# Interface mutations in a minibinder against an ASCH domain protein

The starting design was a 75-residue minibinder, modelled with helices 2, 3 and 4 and its C-terminal tail against an ASCH domain-containing protein from Bacillota. All structures and binding effects were computed, and none was tested by experiment.

Target sequence: MFALNFQSSHHEELLQSRIKNCTVRLGDLREVYAENSLVWITFGKKLSPRKKMYQAIIDKIHIKKFSQLTAEDLVHQNPTITTTEELIKFFETLYAKSISPNDIVSVIYFSEVLGE

Starting design: VPLSPEEEEEIFREVIRYLERGQYRAALELMDSEYLSAAVLRAIERRAKELLAASEGNPESRRRLELFLHVYFNQ

A model of the two together, with the target as the first chain:
Amino acid sequence: MFALNFQSSHHEELLQSRIKNCTVRLGDLREVYAENSLVWITFGKKLSPRKKMYQAIIDKIHIKKFSQLTAEDLVHQNPTITTTEELIKFFETLYAKSISPNDIVSVIYFSEVLGE
Amino acid sequence: VPLSPEEEEEIFREVIRYLERGQYRAALELMDSEYLSAAVLRAIERRAKELLAASEGNPESRRRLELFLHVYFNQ
Repeated sequence: MFALNFQSSHHEELLQSRIKNCTVRLGDLREVYAENSLVWITFGKKLSPRKKMYQAIIDKIHIKKFSQLTAEDLVHQNPTITTTEELIKFFETLYAKSISPNDIVSVIYFSEVLGE
Repeated sequence: VPLSPEEEEEIFREVIRYLERGQYRAALELMDSEYLSAAVLRAIERRAKELLAASEGNPESRRRLELFLHVYFNQ
């Protein structure tokens, strides 16, 4: 079972409150993540041990260009980022490289699996 | 639950073996299932970067190693 890891304490809060049920990841990640598969939702800083927060099922994976992201994708990913241009700037900082609106992302929607 | 030093060393060796065999999804899945220390994570990243540097002339090996590094270490 693979994991979706998150590093920001803001993301950890959004995940725990169930506001965040979408993540946008650079590249085409369908070789790793599959629709209807189980994943761990984890939290951990870069090069740090990761905490398993909960299990989720991947509901949908969309392969899009940044320019094809919708307002719905953005609000479910992080409601504080309201435009594609803001997300590109965030990714340029995160990956320390130039990002084009034509670059490919994986838009991954997920739902918490409620355990007993 | 944290692993004992012996358990963690065994997981480390298994991950490295997967990477050396080009089984990058198996390495990733094993790492995602375990609580790994910062020291072990650094050692895995170092080895993956060494393998990437040595994969010049093998585009598929380079692509898979880049994917592994991206998915685990750059997210």

Helix 2 covered the target's N-terminal M1, F2 and A3, while helix 3 met the loop carrying target L47. Helix 4 ran across target L26, E31, V32 and Y33 and reached the same loop.

## L to V at position 41, H to F at position 70

Binder L41 rested on target L47 and S48; binder H70 touched target L26 and Y95 and hydrogen-bonded to the L26 backbone. The variant was predicted to bind far worse. V41 only grazed L47, and F70 added target L29 but lost the hydrogen bond; either loss could have mattered.

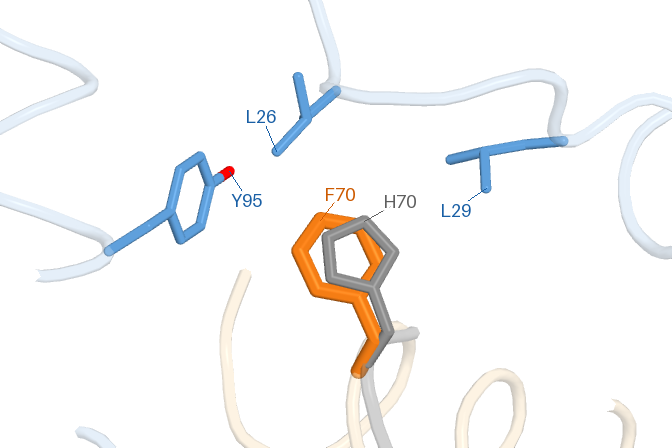
H to F at position 70 near target L26, L29 and Y95, with the old side chain gray, the new orange and target residues blue. In every panel, a dashed line is a polar contact in that particular model; only those that persist from model to model count as bonds in the text.

## R to D at position 42, L to S at position 67

Binder R42 lay against target L47, and binder L67 against target E31. The calculation strongly disfavored the pair. No reliable placement emerged, though serine may have been too small to replace leucine's packing.

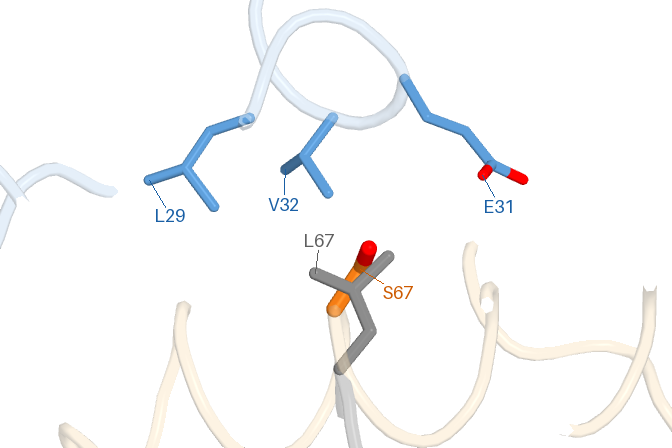
L to S at position 67 near target L29, E31 and V32.

## E to Y at position 45, H to R at position 70

Binder E45 scarcely reached target L47, whereas binder H70 engaged target L26 and Y95. This variant was predicted to bind better and became the working design.

Y45 packed against target K46 and L47 and hydrogen-bonded to K46. R70 still touched L26, but lost the backbone hydrogen bond and approached the similarly charged target K97. Tyrosine's broader coverage of the loop plausibly outweighed these costs, although neither mutation was tested alone.

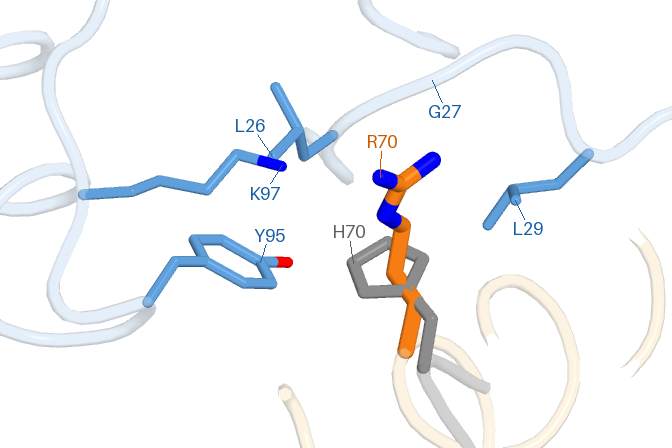
H to R at position 70 near target L26, Y95 and K97.

## L to F at position 36, R to W at position 42

Binder L36 skimmed target P49, and binder R42 contacted target L47. The modelled interaction got weaker. Neither ring found a new partner, while binder Y45 lost its hydrogen bond and binder V71 left target V32, suggesting that the bulk disturbed other contacts.

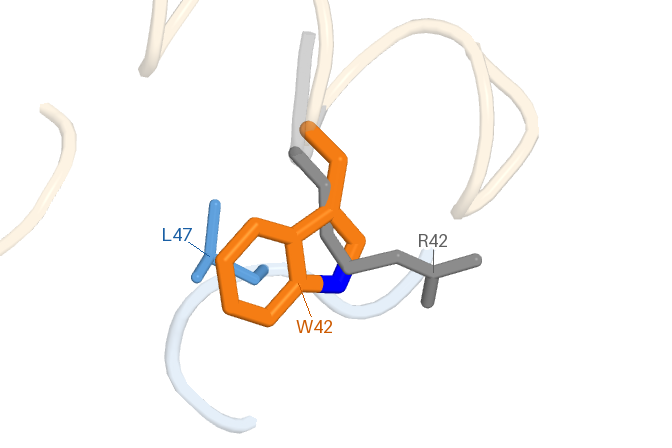
R to W at position 42 beside target L47.

## L to W at position 28, L to Y at position 41

Binder L28 sat against target F2 and V32, and binder L41 against target L47 and S48. By the model, the variant was far less likely to bind. Its position was uncertain; perhaps one or both rings exceeded the available space.

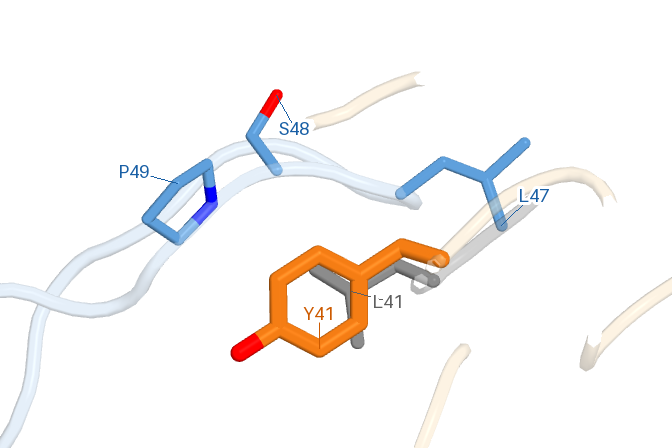
L to Y at position 41 near target L47, S48 and P49.

## E to V at position 29, F to Q at position 73

Binder E29 touched target M1 and F2 and hydrogen-bonded to the M1 backbone; binder F73 lay on target K46 and L47. The modelled interaction became much weaker, with no dependable arrangement. Polar glutamine may have been a poor substitute for a ring against those side chains' hydrocarbon surfaces.

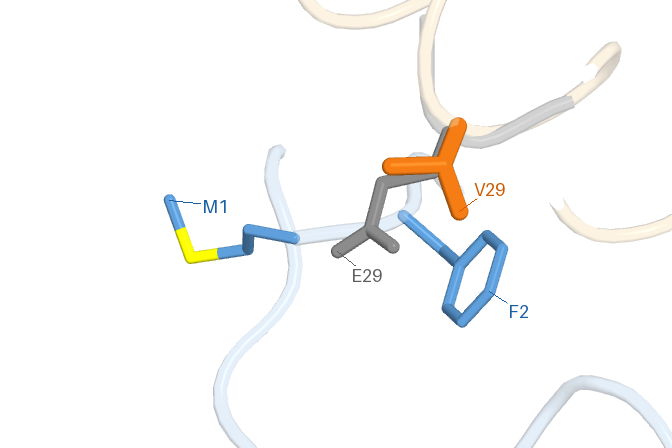
E to V at position 29 near target M1 and F2, with the variant superimposed on the working design's pose.

## Y to A at position 24, D to M at position 32

Binder Y24 touched and hydrogen-bonded to target E31. Binder D32 contacted target F2 and A3, hydrogen-bonded to the A3 backbone and formed a salt bridge with target R50. The calculation favored the variant, and both mutations joined the working design.

A24 made no lasting contact, and M32 retained only the packing on F2 and A3. Contacts alone did not explain the gain. Methionine may have suited this nonpolar patch because burying aspartate means stripping water from a charge, but removing the tyrosine could also have helped.

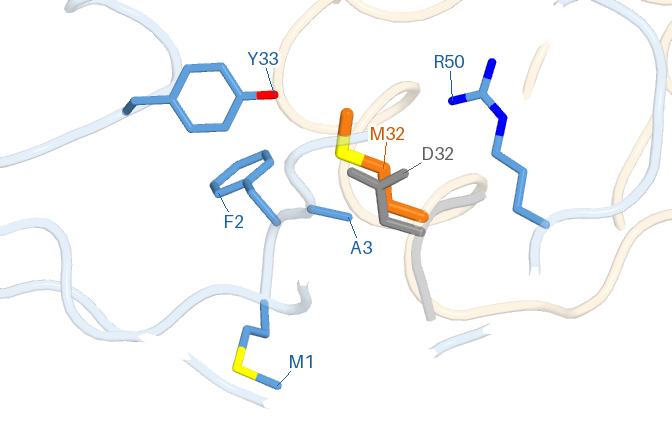
D to M at position 32 near target F2, A3 and R50.

## R to K at position 63, F to I at position 73

Binder R63 formed a salt bridge with target E31, and binder F73 covered target K46 and L47. The variant was predicted to bind much worse and could not be placed with confidence. Preserving charge and hydrophobicity was apparently insufficient; side-chain shape may have mattered at either site.

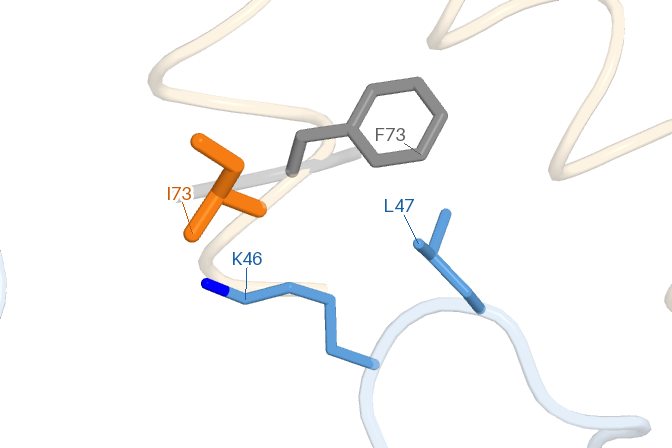
F to I at position 73 beside target K46 and L47.

## R to K at position 63, F to W at position 73

These mutations replaced the same partners of target E31, K46 and L47. The pair was heavily disfavored by the calculation. W73 kept the loop contacts and gained a backbone hydrogen bond to target Q7, but K63 held no steady contact. The lost salt bridge was a plausible cause, although tryptophan's bulk could not be excluded.

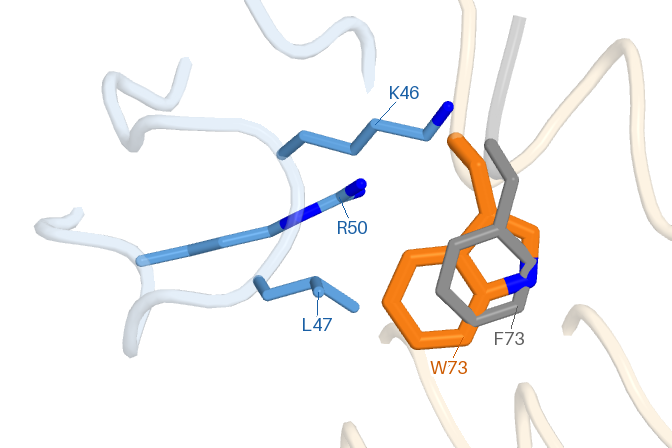
F to W at position 73 near target K46, L47 and R50.

## M to F at position 32, N to D at position 74

Binder M32 rested on target F2 and A3, and binder N74 on target L94 and Y95. By the model, binding became less likely. F32 kept both partners, while D74 exchanged L94 for a salt bridge with target K46. Hydrogen bonds were both gained and lost elsewhere, leaving the cause unclear.

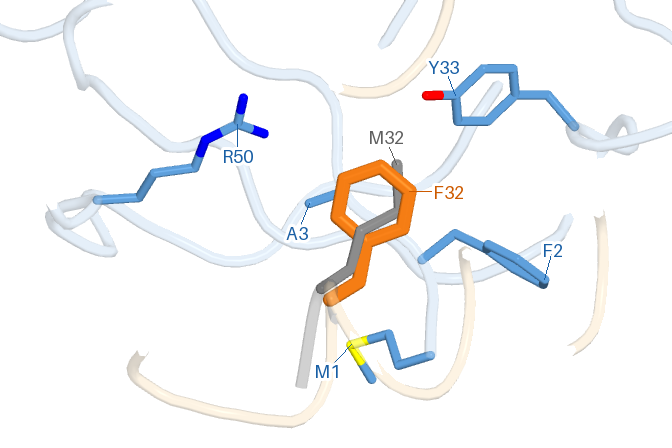
M to F at position 32 near target M1, F2 and A3.

## R to Y at position 63, V to D at position 71

Binder R63 paired with target E31, and binder V71 nestled among target L29, V32 and Y33. The modelled interaction weakened sharply, and no trustworthy pose remained. Removing the ion pair and putting a charge in a hydrophobic patch were both likely liabilities.

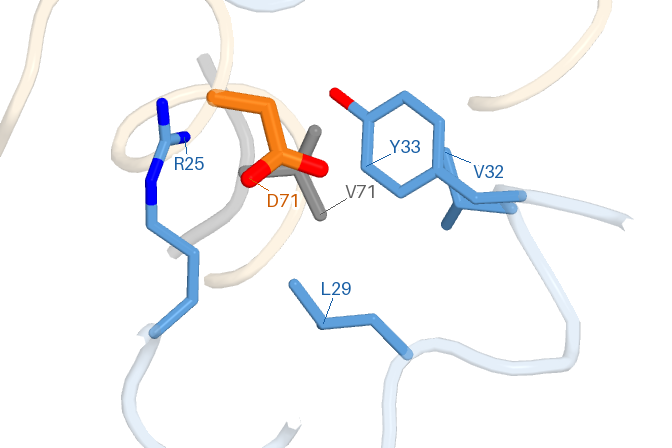
V to D at position 71 near target L29, V32 and Y33.

## E to L at position 29, Q to E at position 75

Binder E29 touched target F2 and hydrogen-bonded to target M1; binder Q75 touched target K46. Predicted binding was about the same, so the working design stood. L29 packed on M1 and F2, and E75 formed a salt bridge with K46, possibly offsetting the lost hydrogen bond.

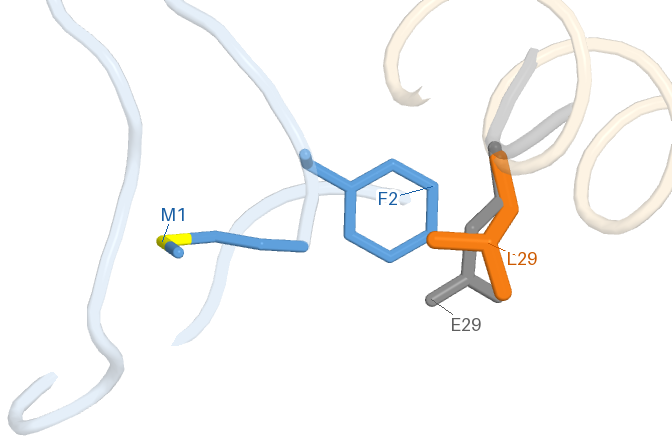
E to L at position 29 beside target M1 and F2.

## M to N at position 32, L to F at position 67

Binder M32 contacted target F2 and A3, and binder L67 contacted target E31. The variant was predicted to bind far worse. N32 lost A3, F67 shifted to target L29 and V32, and the E31 salt bridge passed from binder R63 to R64. Reduced nonpolar coverage or this rearrangement could have been responsible.

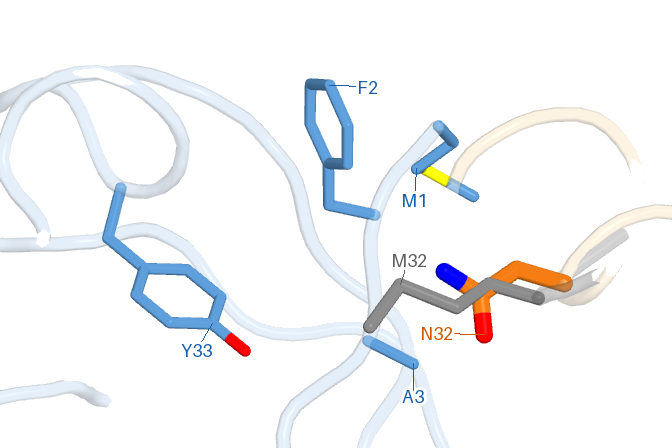
M to N at position 32 near target F2, A3 and Y33.

## R to I at position 25, F to T at position 73

Binder R25 lay on target F2 and hydrogen-bonded to the backbone of target E31; binder F73 met target K46 and L47. The calculation strongly disfavored these mutations. I25 kept F2 without the hydrogen bond, and T73 merely brushed target Q7 and K46. Either loss may have contributed.

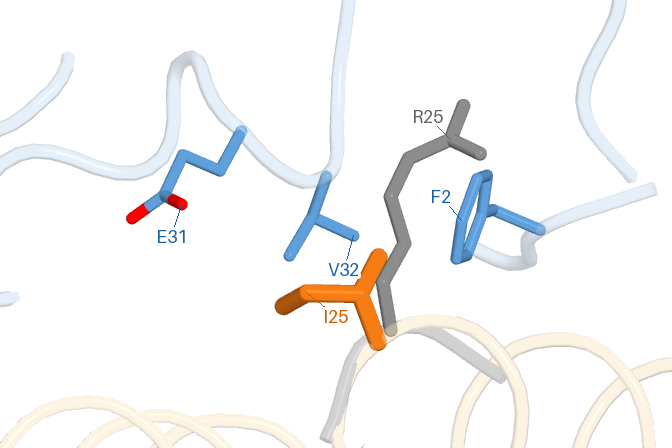
R to I at position 25 near target F2, E31 and V32.

## Y to L at position 45, R to V at position 70

Binder Y45 spanned target K46 and L47, while binder R70 touched target L26 near target K97. The modelled interaction got weaker. L45 kept only L47, V70 traded L26 for target Y95, and binder F73 and Q75 also left K46. Lost packing probably outweighed any relief of charge repulsion.

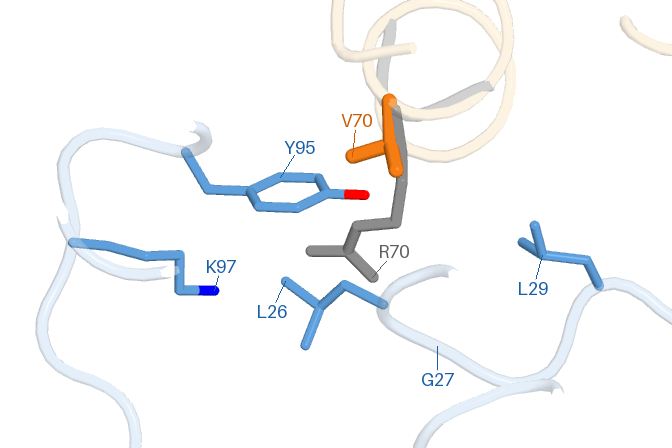
R to V at position 70 near target L26, Y95 and K97.

## E to R at position 29, S to N at position 33

Binder E29 hydrogen-bonded to the backbone of target M1 and touched target F2; binder S33 hardly reached target K52. The variant was predicted to bind about equally well and was not retained. R29 kept F2 and N33 took over the M1 hydrogen bond, suggesting that position 29 did not need a negative charge.

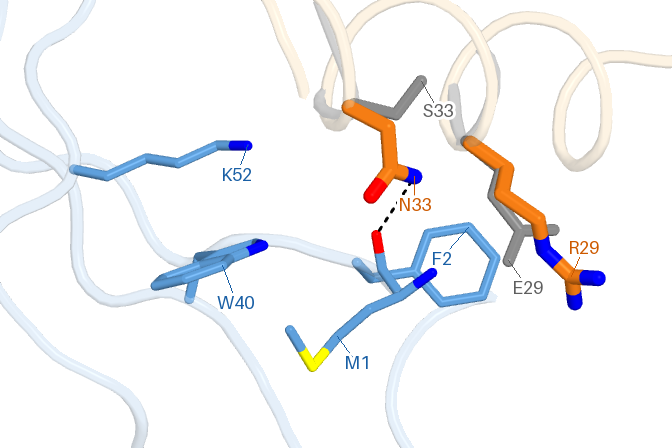
E to R at position 29 and S to N at position 33 near target M1, F2 and K52.

## The final design and the target's preferences

The best design overall carried Y to A at position 24, D to M at position 32, E to Y at position 45 and H to R at position 70. It was predicted to bind better than the start, with a confidently modelled interface.

Final design: VPLSPEEEEEIFREVIRYLERGQARAALELMMSEYLSAAVLRAIYRRAKELLAASEGNPESRRRLELFLRVYFNQ

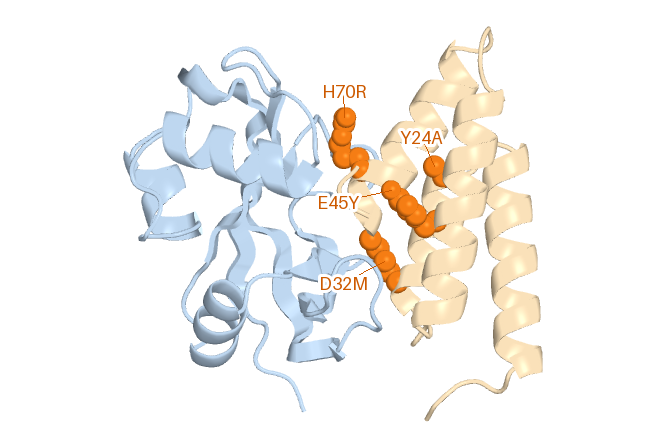
The final complex, with the target pale blue, the binder pale orange and side chains that differ from the start as orange spheres.

Because mutations came in pairs, preferences at single positions remained inferences. At the target's N-terminus, the predictions favored flexible, nonpolar methionine at binder position 32 over aspartate, asparagine or phenylalanine, alongside binder R25 and L28. Against target K46, L47 and S48, they favored the binder's aromatic Y45 and F73, supported by L41 and R42. Along target L26 to Y33, they favored binder R63 for its salt bridge, L67 and V71 for aliphatic packing, and R70 when accompanied by Y45.

Binder position 29 tolerated leucine or arginine in the pairs tried. The predictions argued against replacing binder F73 or R63, adding large rings at positions 28, 41, 42 or 67, and placing a charge at position 71.